Client: The target is a PD-(D/E)XK nuclease domain-containing protein from Fastidiosibacteraceae, possibly just one domain of it: MSRNNDTIPEDVTNHGKIDLTIIMRDKVVIIEFKLAKLGDAKSAIQQIKDKNYAEKYLSSNKPVYLIGMSFDPIERNVIDLVSECLDA

The starting nanobody, numbered sequentially like the target, is: QVQLQESGGGLVAAGGSLRLSCAASGNLDSFLLVGWYRQAPGKERELVASIFFFGLTNYADSVKGRFTISRDNAKNTVYLAMASLKPEDTAVYYCAAMGFDVEANSPNNEDNYKYWGQGTQVTVSS

The two are predicted to dock like this:
């Protein structure tokens, strides 16, 4: 997946968060962003779990990574992140 | 074992430009985040710029608008384009990468970067 390196997903700016699923040859990565004023990386991971986003990928025989990120729109930087690998 | 190797450092006049390269011996997609750190003599090592595997970038305030980080997956290489260089940019620049097993922390926490290059010297003369 190639994206503009300095581009922020529009959903992050309009809705305060976004989820993004990237299916790679050797892994699945589920990403949730939160604006820093609305939550942190751990709460983003908890939301991925609460919405059960990973369930359909658990049978894929690939590791599934949940990544929570907190983003500062003024600095245009990720300021906090957490990654968790789910066991299948 | 994946290895990182920097190149492109050197001596440059103030106001000039350089492009650093960080070549990975393996697949860049094995890394969540690749970044450039720098360390000037007598100073702590600091994160300059980083890029996620999906392309999102981060920059230190001191380099915003002057430096650009990018990646080329076909070449397994991350670049740091440095423009408008200043004497205070003089440092050893290190390529570093973090895998997908990351504890709750900021992207600036160097303890999460498990893979490091040897460093390349950048010297900006006045």
């Amino acid at each position: 997946m190639s994206r503009n390196n300095d581009t922020i997903p529009e959903d992050v700016t309009n809705h305060g968060k976004i989820d993004l699923t990237i299916i790679m040859r050797d892994k699945v990565v589920i990403i949730e962003f939160k604006l820093a004023k609305l939550g942190d990386a751990k709460s983003a991971i908890q939301q991925i779990k609460d919405k059960n986003y990973a369930e359909k990928y658990l049978s894929s025989n690939k590791p599934v990574y949940l990544i929570g990120m907190s983003f500062d729109p003024i600095e245009r930087n990720v300021i906090d992140l957490v990654s968790e690998c789910l066991d299948a | 074992q994946v290895q990182l190797q920097e190149s492109g450092g050197g001596l440059v006049a103030a106001g000039g430009s350089l492009r650093l390269s960080c070549a990975a011996s393996g697949n860049l997609d094995s890394f969540l985040l690749v970044g450039w750190y720098r360390q000037a003599p007598g100073k702590e090592r600091e994160l300059v710029a980083s890029i996620f595997f999906f392309g999102l970038t981060n920059y230190a305030d001191s380099v915003k608008g002057r430096f650009t980080i990018s990646r080329d997956n076909a070449k397994n290489t991350v670049y740091l384009a440095m423009a408008s260089l200043k004497p205070e940019d003089t440092a050893v620049y290190y390529c570093a990468a973090m895998g997908f097993d990351v504890e709750a922390n900021s992207p600036n926490n160097e303890d999460n970067y498990k893979y490091w290059g040897q460093g390349t010297q950048v010297t900006v003369s006045s």

Consultant: All structures and outcomes here come from computed models of the interface, not from measurements.

Client: With A104->Y in the binder's CDR3, is the complex more or less stable?

Consultant: About equally stable, by prediction. Tyrosine packs against target K42, D80 and V82, which alanine only grazes, and hydrogen-bonds to D80. Binder V102 loses its backbone bond to target S83, possibly offsetting that gain.

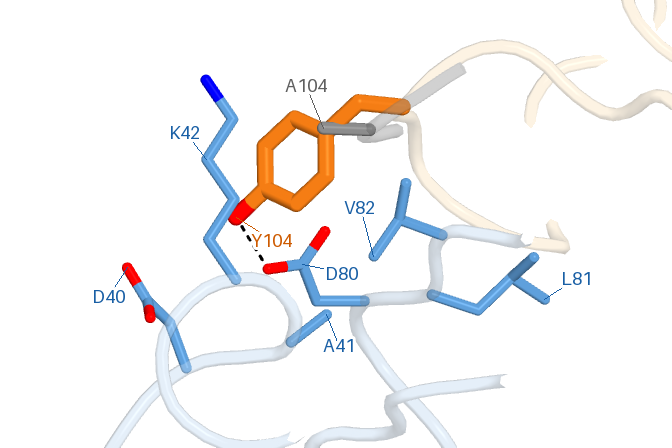
A104->Y near target K42, D80 and V82, with the old side chain gray, the new one orange and target residues blue. These views use one predicted model apiece and draw its polar contacts as dashes; some don't hold up in repeat predictions, and the text doesn't count them.

Client: Is Y59->W/F100->S neutral for binding?

Consultant: No, it is predicted to be very detrimental. Originally, Y59 in CDR2 bonds through its backbone to target N77, and F100 in CDR3 lies against target K27, V29, Y65 and I67. The variant has no reliable docked structure, so its contacts are unknown and neither mutation can be singled out.

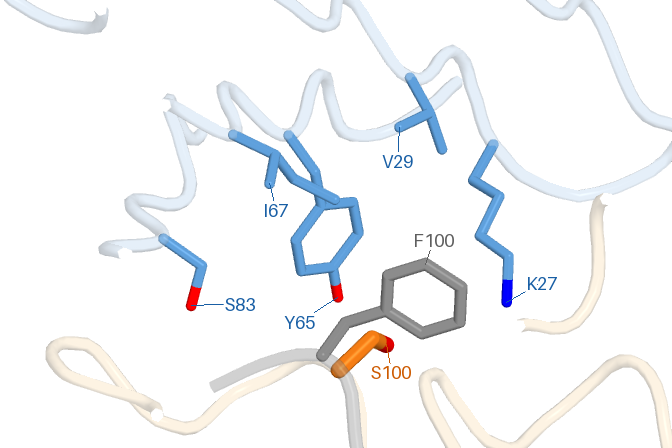
F100->S with target K27, V29, Y65, I67 and S83.

Client: Which way, if any, does I51->D/F53->Y move binding?

Consultant: Downward, in the model. In CDR2, tyrosine 53 keeps target I22 and M24 but loses V29 and I31, and the binder shifts. A hydroxyl may suit that greasy patch poorly. Position 51 has no consistent target contact either way, though a charge there could disturb the binder's fold.

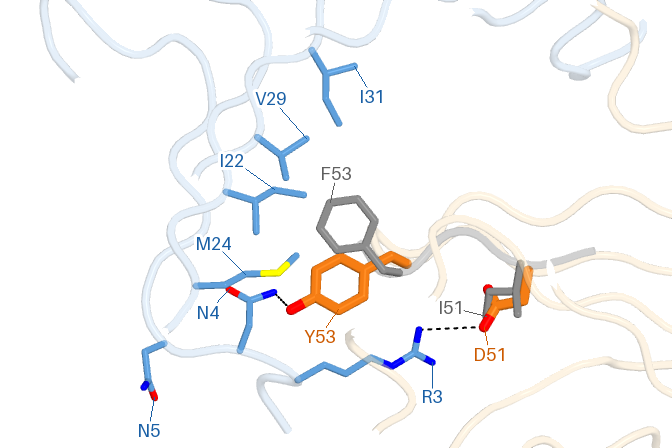
I51->D/F53->Y with target I22, M24, V29 and I31.

Client: Does P107->I make a better or a worse binder?

Consultant: Neither; predicted binding stays comparable. This CDR3 position keeps target V78 and L81 and lets go of I79, while binder M98 picks up L81. One nonpolar side chain apparently substitutes for the other.

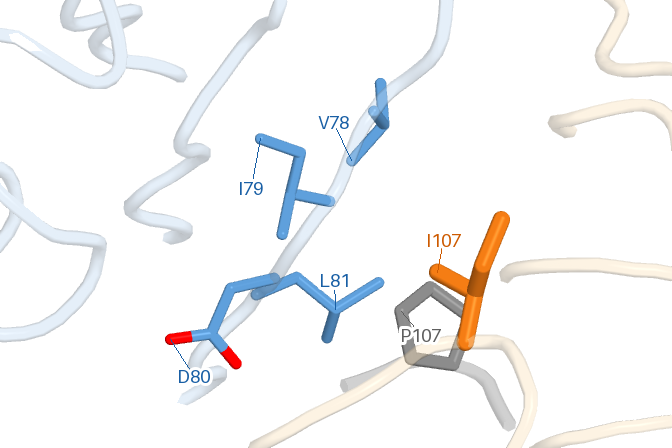
P107->I beside target V78, I79 and L81.

Client: What happens to the complex's stability with F100->I?

Consultant: It is predicted to fall. Isoleucine still meets target K27 and V29, but loses Y65, I67 and the backbone bond to S83. Being hydrophobic seems insufficient here without the ring's reach.

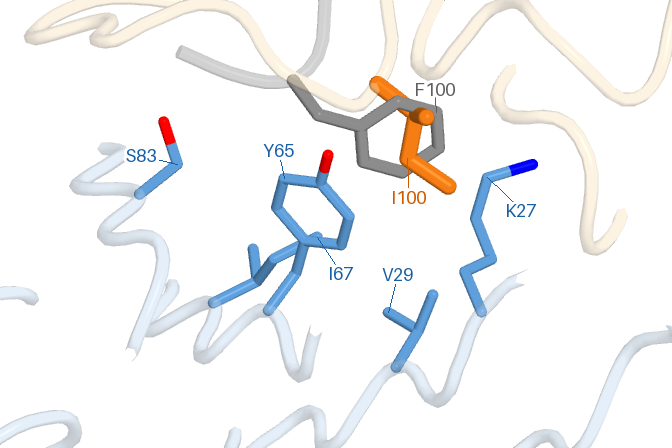
F100->I with target K27, V29, Y65, I67 and S83.

Client: Is N105->G a neutral change?

Consultant: No, it is predicted to be beneficial, and this variant becomes the template. Both residues make the same backbone hydrogen bond with target L81, so the contacts don't explain the gain. Glycine may let CDR3 bend with less strain.

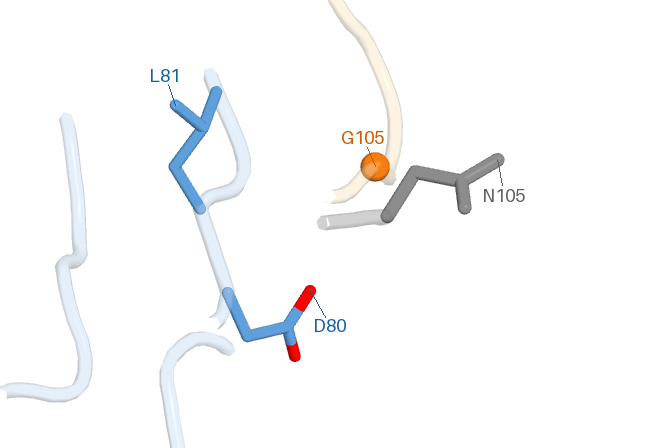
N105->G beside target D80 and L81.

Client: In what direction does S106->W take binding?

Consultant: Downward, as modelled. Serine hardly reaches the target, whereas tryptophan covers target V78 through L81 and bonds to V78's backbone. But the binder shifts, losing the bonds from its G105 to target L81 and its K64 to target E75. The bulk seems to displace existing interactions.

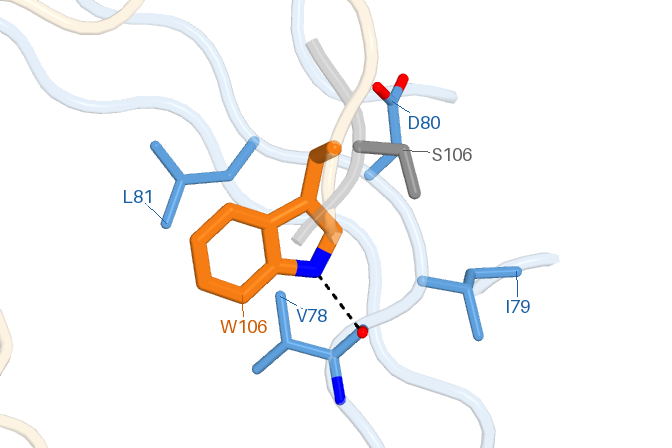
S106->W along target V78, I79, D80 and L81.

Client: Is the binder better or worse with F54->S/L56->F?

Consultant: It is expected to be comparable. In CDR2, serine gives up F54's packing against target L20, I22, I31, F33 and M69. Position 56 trades target F33 for P9, F71 and V78, so the new ring may compensate for the lost one.

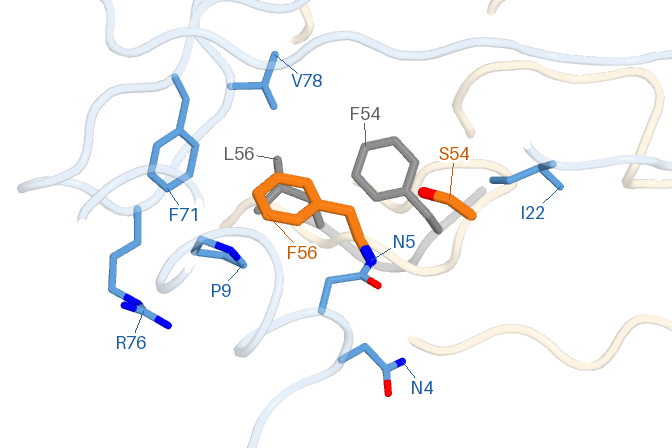
F54->S/L56->F with target P9, I22, F71 and V78.

Client: Does E103->L leave the complex more or less stable?

Consultant: About equally stable in the prediction. Glutamate sits loosely by target V82 and S83, and leucine adds no packing. Its backbone takes over the bond to S83 from binder V102, which looks like a simple exchange within CDR3.

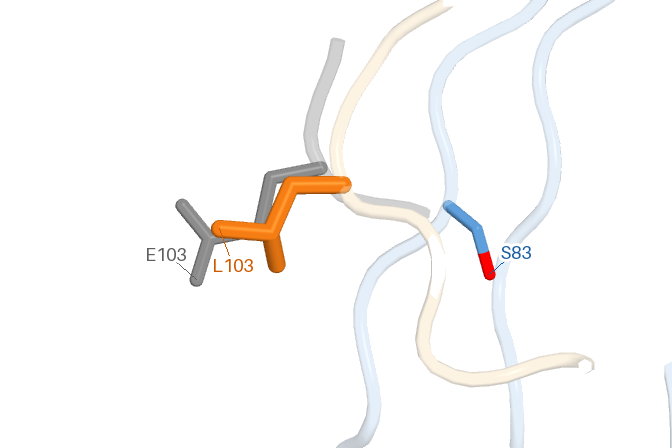
E103->L beside target S83.

Client: Does L32->Y/S106->N count as neutral?

Consultant: No, the predicted loss is large. In CDR1, position 32 leaves target I67 for L81, while asparagine 106 gains a bond to target I79's backbone. The binder shifts, and its F100 loses target I67 and S83. Tyrosine may crowd this region, but its effect isn't isolated.

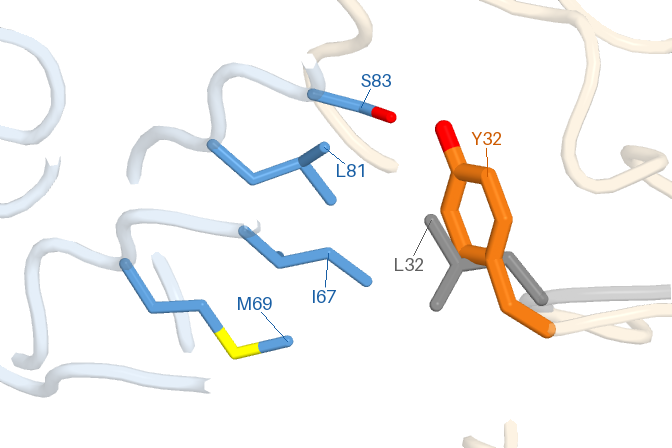
L32->Y with target I67, M69, L81 and S83.

Client: Where does L32->M/L56->M move binding?

Consultant: Predicted binding stays put. Methionine 32 keeps target I67 and adds L81 and S83, while methionine 56 retains target F33. Flexible nonpolar chains seem to fit both sites, without a net advantage.

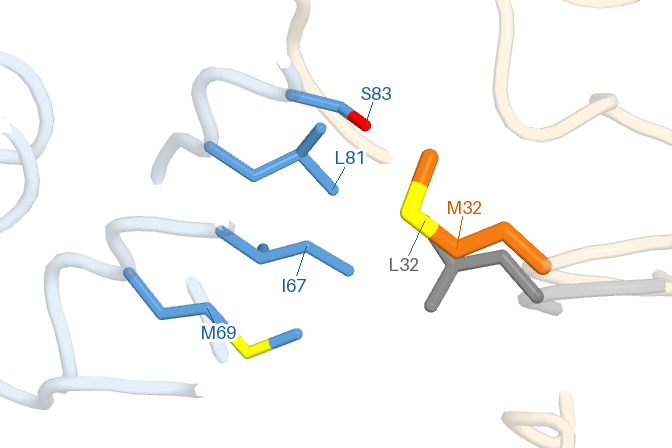
L32->M with target I67, M69, L81 and S83.

Client: Is F52->D/P107->N a better or a worse binder?

Consultant: Much worse, by prediction. In the template, F52 of CDR2 rests on target M69, V78 and L81, and P107 on target V78, I79 and L81. Both replacements make only glancing contact, and the binder shifts. Small polar groups probably cannot cover this hydrophobic surface, though the share of each is unknown.

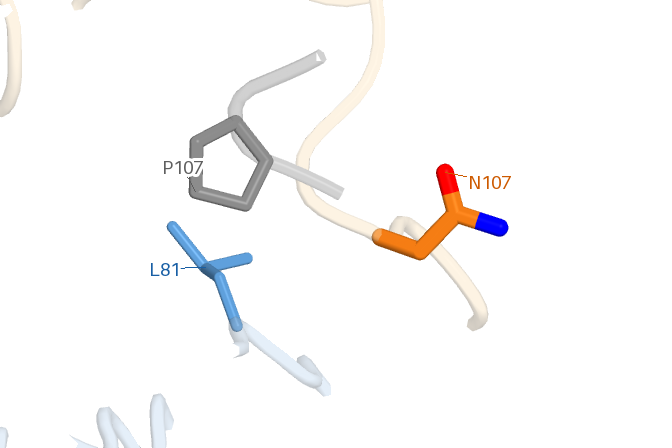
P107->N near target L81, with the old binder overlaid on the new pose.

Client: Is the complex more or less stable with D29->T/A104->Y?

Consultant: More stable, as computed, so this is the new template. In CDR1, threonine keeps aspartate's contact with target M24 and backbone bond to K27. Tyrosine again packs on target D80 and V82 and bonds to D80. Since A104->Y alone is neutral in the starting design, the gain could reflect the uncharged threonine, tyrosine working with G105, or both.

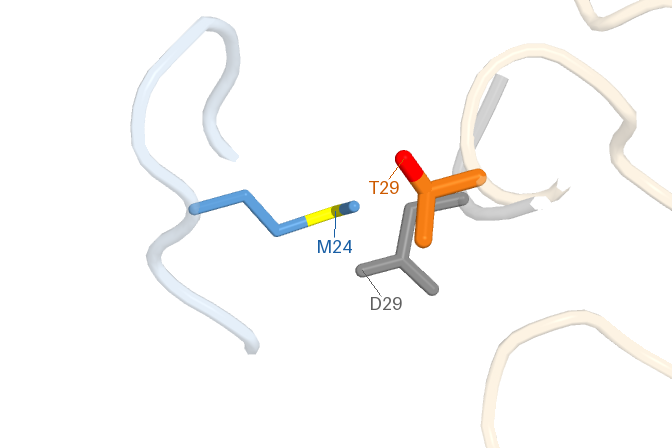
D29->T beside target M24.

Client: Is D101->L/P107->I neutral?

Consultant: No, it is predicted to help, and both mutations join the template. In CDR3, aspartate 101 has no lasting contact, whereas leucine reaches target Y65 and C85. Isoleucine 107 keeps target V78 and adds packing and a backbone bond with I79, helped perhaps by the NH that proline lacks. The earlier neutral result for P107->I hints at leucine's importance, but the background differs.

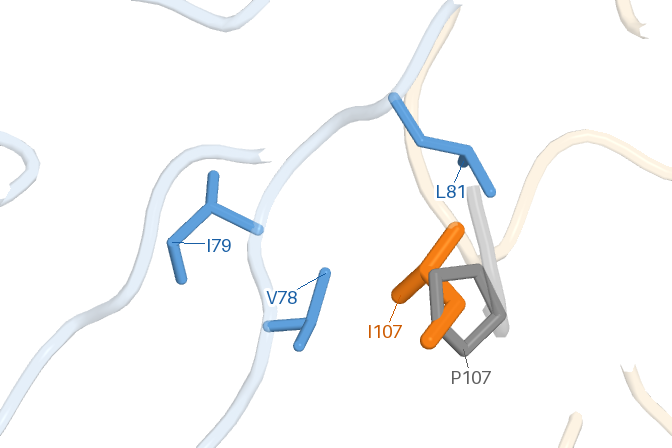
P107->I with target V78, I79 and L81.

Client: Which way does V102->N send binding?

Consultant: Sharply downward, in the model. Valine packs on target L81 and pairs its backbone with S83. Asparagine loses both and bonds to target C85's backbone instead, while binder L101 loses target Y65. Valine may hold CDR3 in alignment with this strand.

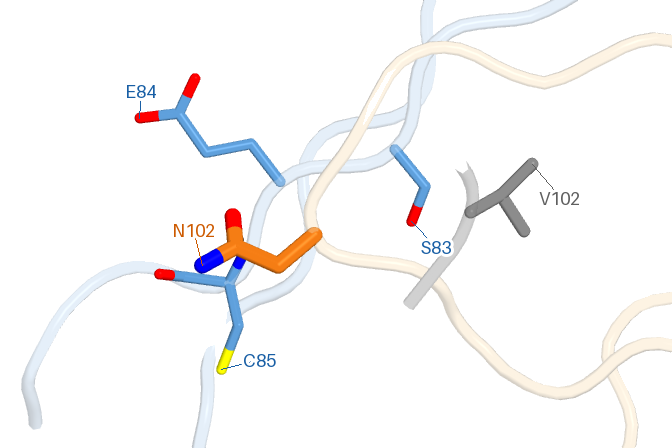
V102->N near target S83, E84 and C85, with the old binder overlaid on the new pose.

Client: Does Y104->G/G105->S give a better or a worse binder?

Consultant: A far worse one is predicted. Glycine gives up tyrosine's packing on target A41, K42, D80 and V82 and its bond to D80. Serine 105 loses the backbone bond to target L81, and binder I107 loses its own to target I79. The loop seems to loosen from the strand, through either mutation or both.

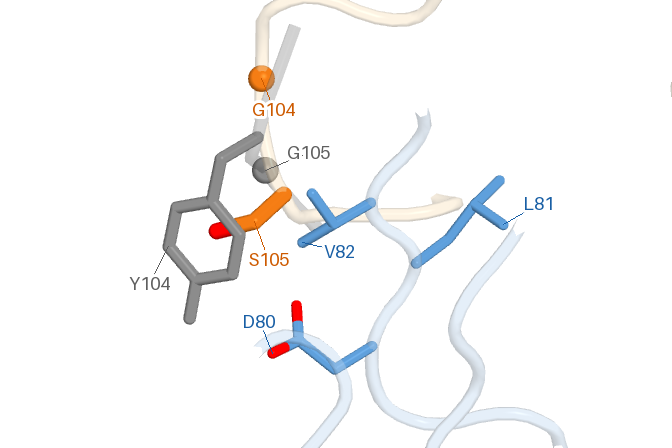
Y104->G/G105->S near target D80, L81 and V82, with the old binder overlaid on the new pose.

Client: What does F100->Q/Y104->R do to the complex's stability?

Consultant: It lowers predicted stability greatly. Glutamine keeps the backbone bond to target S83 but loses packing on K27, V29 and Y65. Arginine forms a salt bridge with target D80, yet sits near the like-charged K42 and loses tyrosine's packing. One charge pair apparently cannot replace two aromatic contact patches.

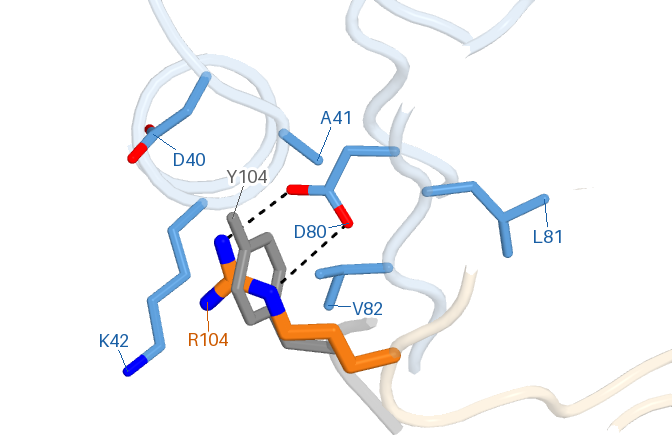
Y104->R with target A41, K42, D80 and V82.

Client: Which design comes out best overall?

Consultant: The one carrying D29->T/D101->L/A104->Y/N105->G/P107->I, which has a confidently modelled interface and far better predicted binding than the start: QVQLQESGGGLVAAGGSLRLSCAASGNLTSFLLVGWYRQAPGKERELVASIFFFGLTNYADSVKGRFTISRDNAKNTVYLAMASLKPEDTAVYYCAAMGFLVEYGSINNEDNYKYWGQGTQVTVSS

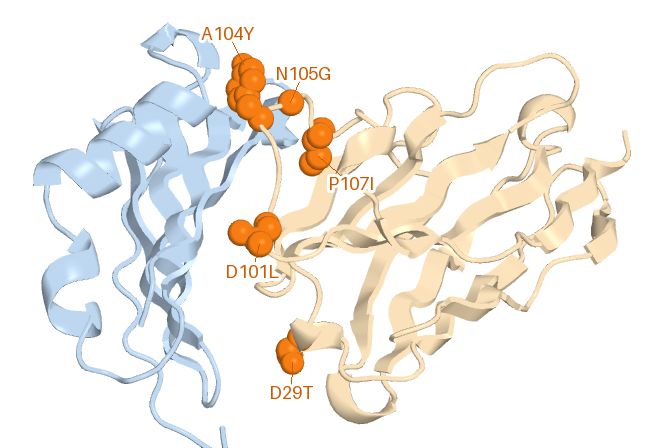
The final complex, with the target pale blue, the binder pale orange and side chains that differ from the start as orange spheres.

Client: What does this target want from a binder?

Consultant: The predictions favor hydrophobic coverage of its strands, plus CDR3 backbone bonds to target I79, L81 and S83. In the binder, that means F52 over target M69, V78 and L81, F53 over I22, V29 and I31, and F100 over K27, V29 and Y65. Binder V102 and G105 have the clearest individual support along the strand. T29, L101, Y104 and I107 are favored in combination.

Binder position 103 tolerates leucine, 32 and 56 accept methionine together, and F54 can go when 56 becomes phenylalanine. The predictions disfavor a smaller side chain at 100, asparagine at 102 and tryptophan at 106. Paired mutations also argue against polar replacements at 52, 53 and 107, tyrosine at 32, and glycine or arginine at 104. Added contacts alone are no guarantee, especially when they move the binder or break its backbone pairing.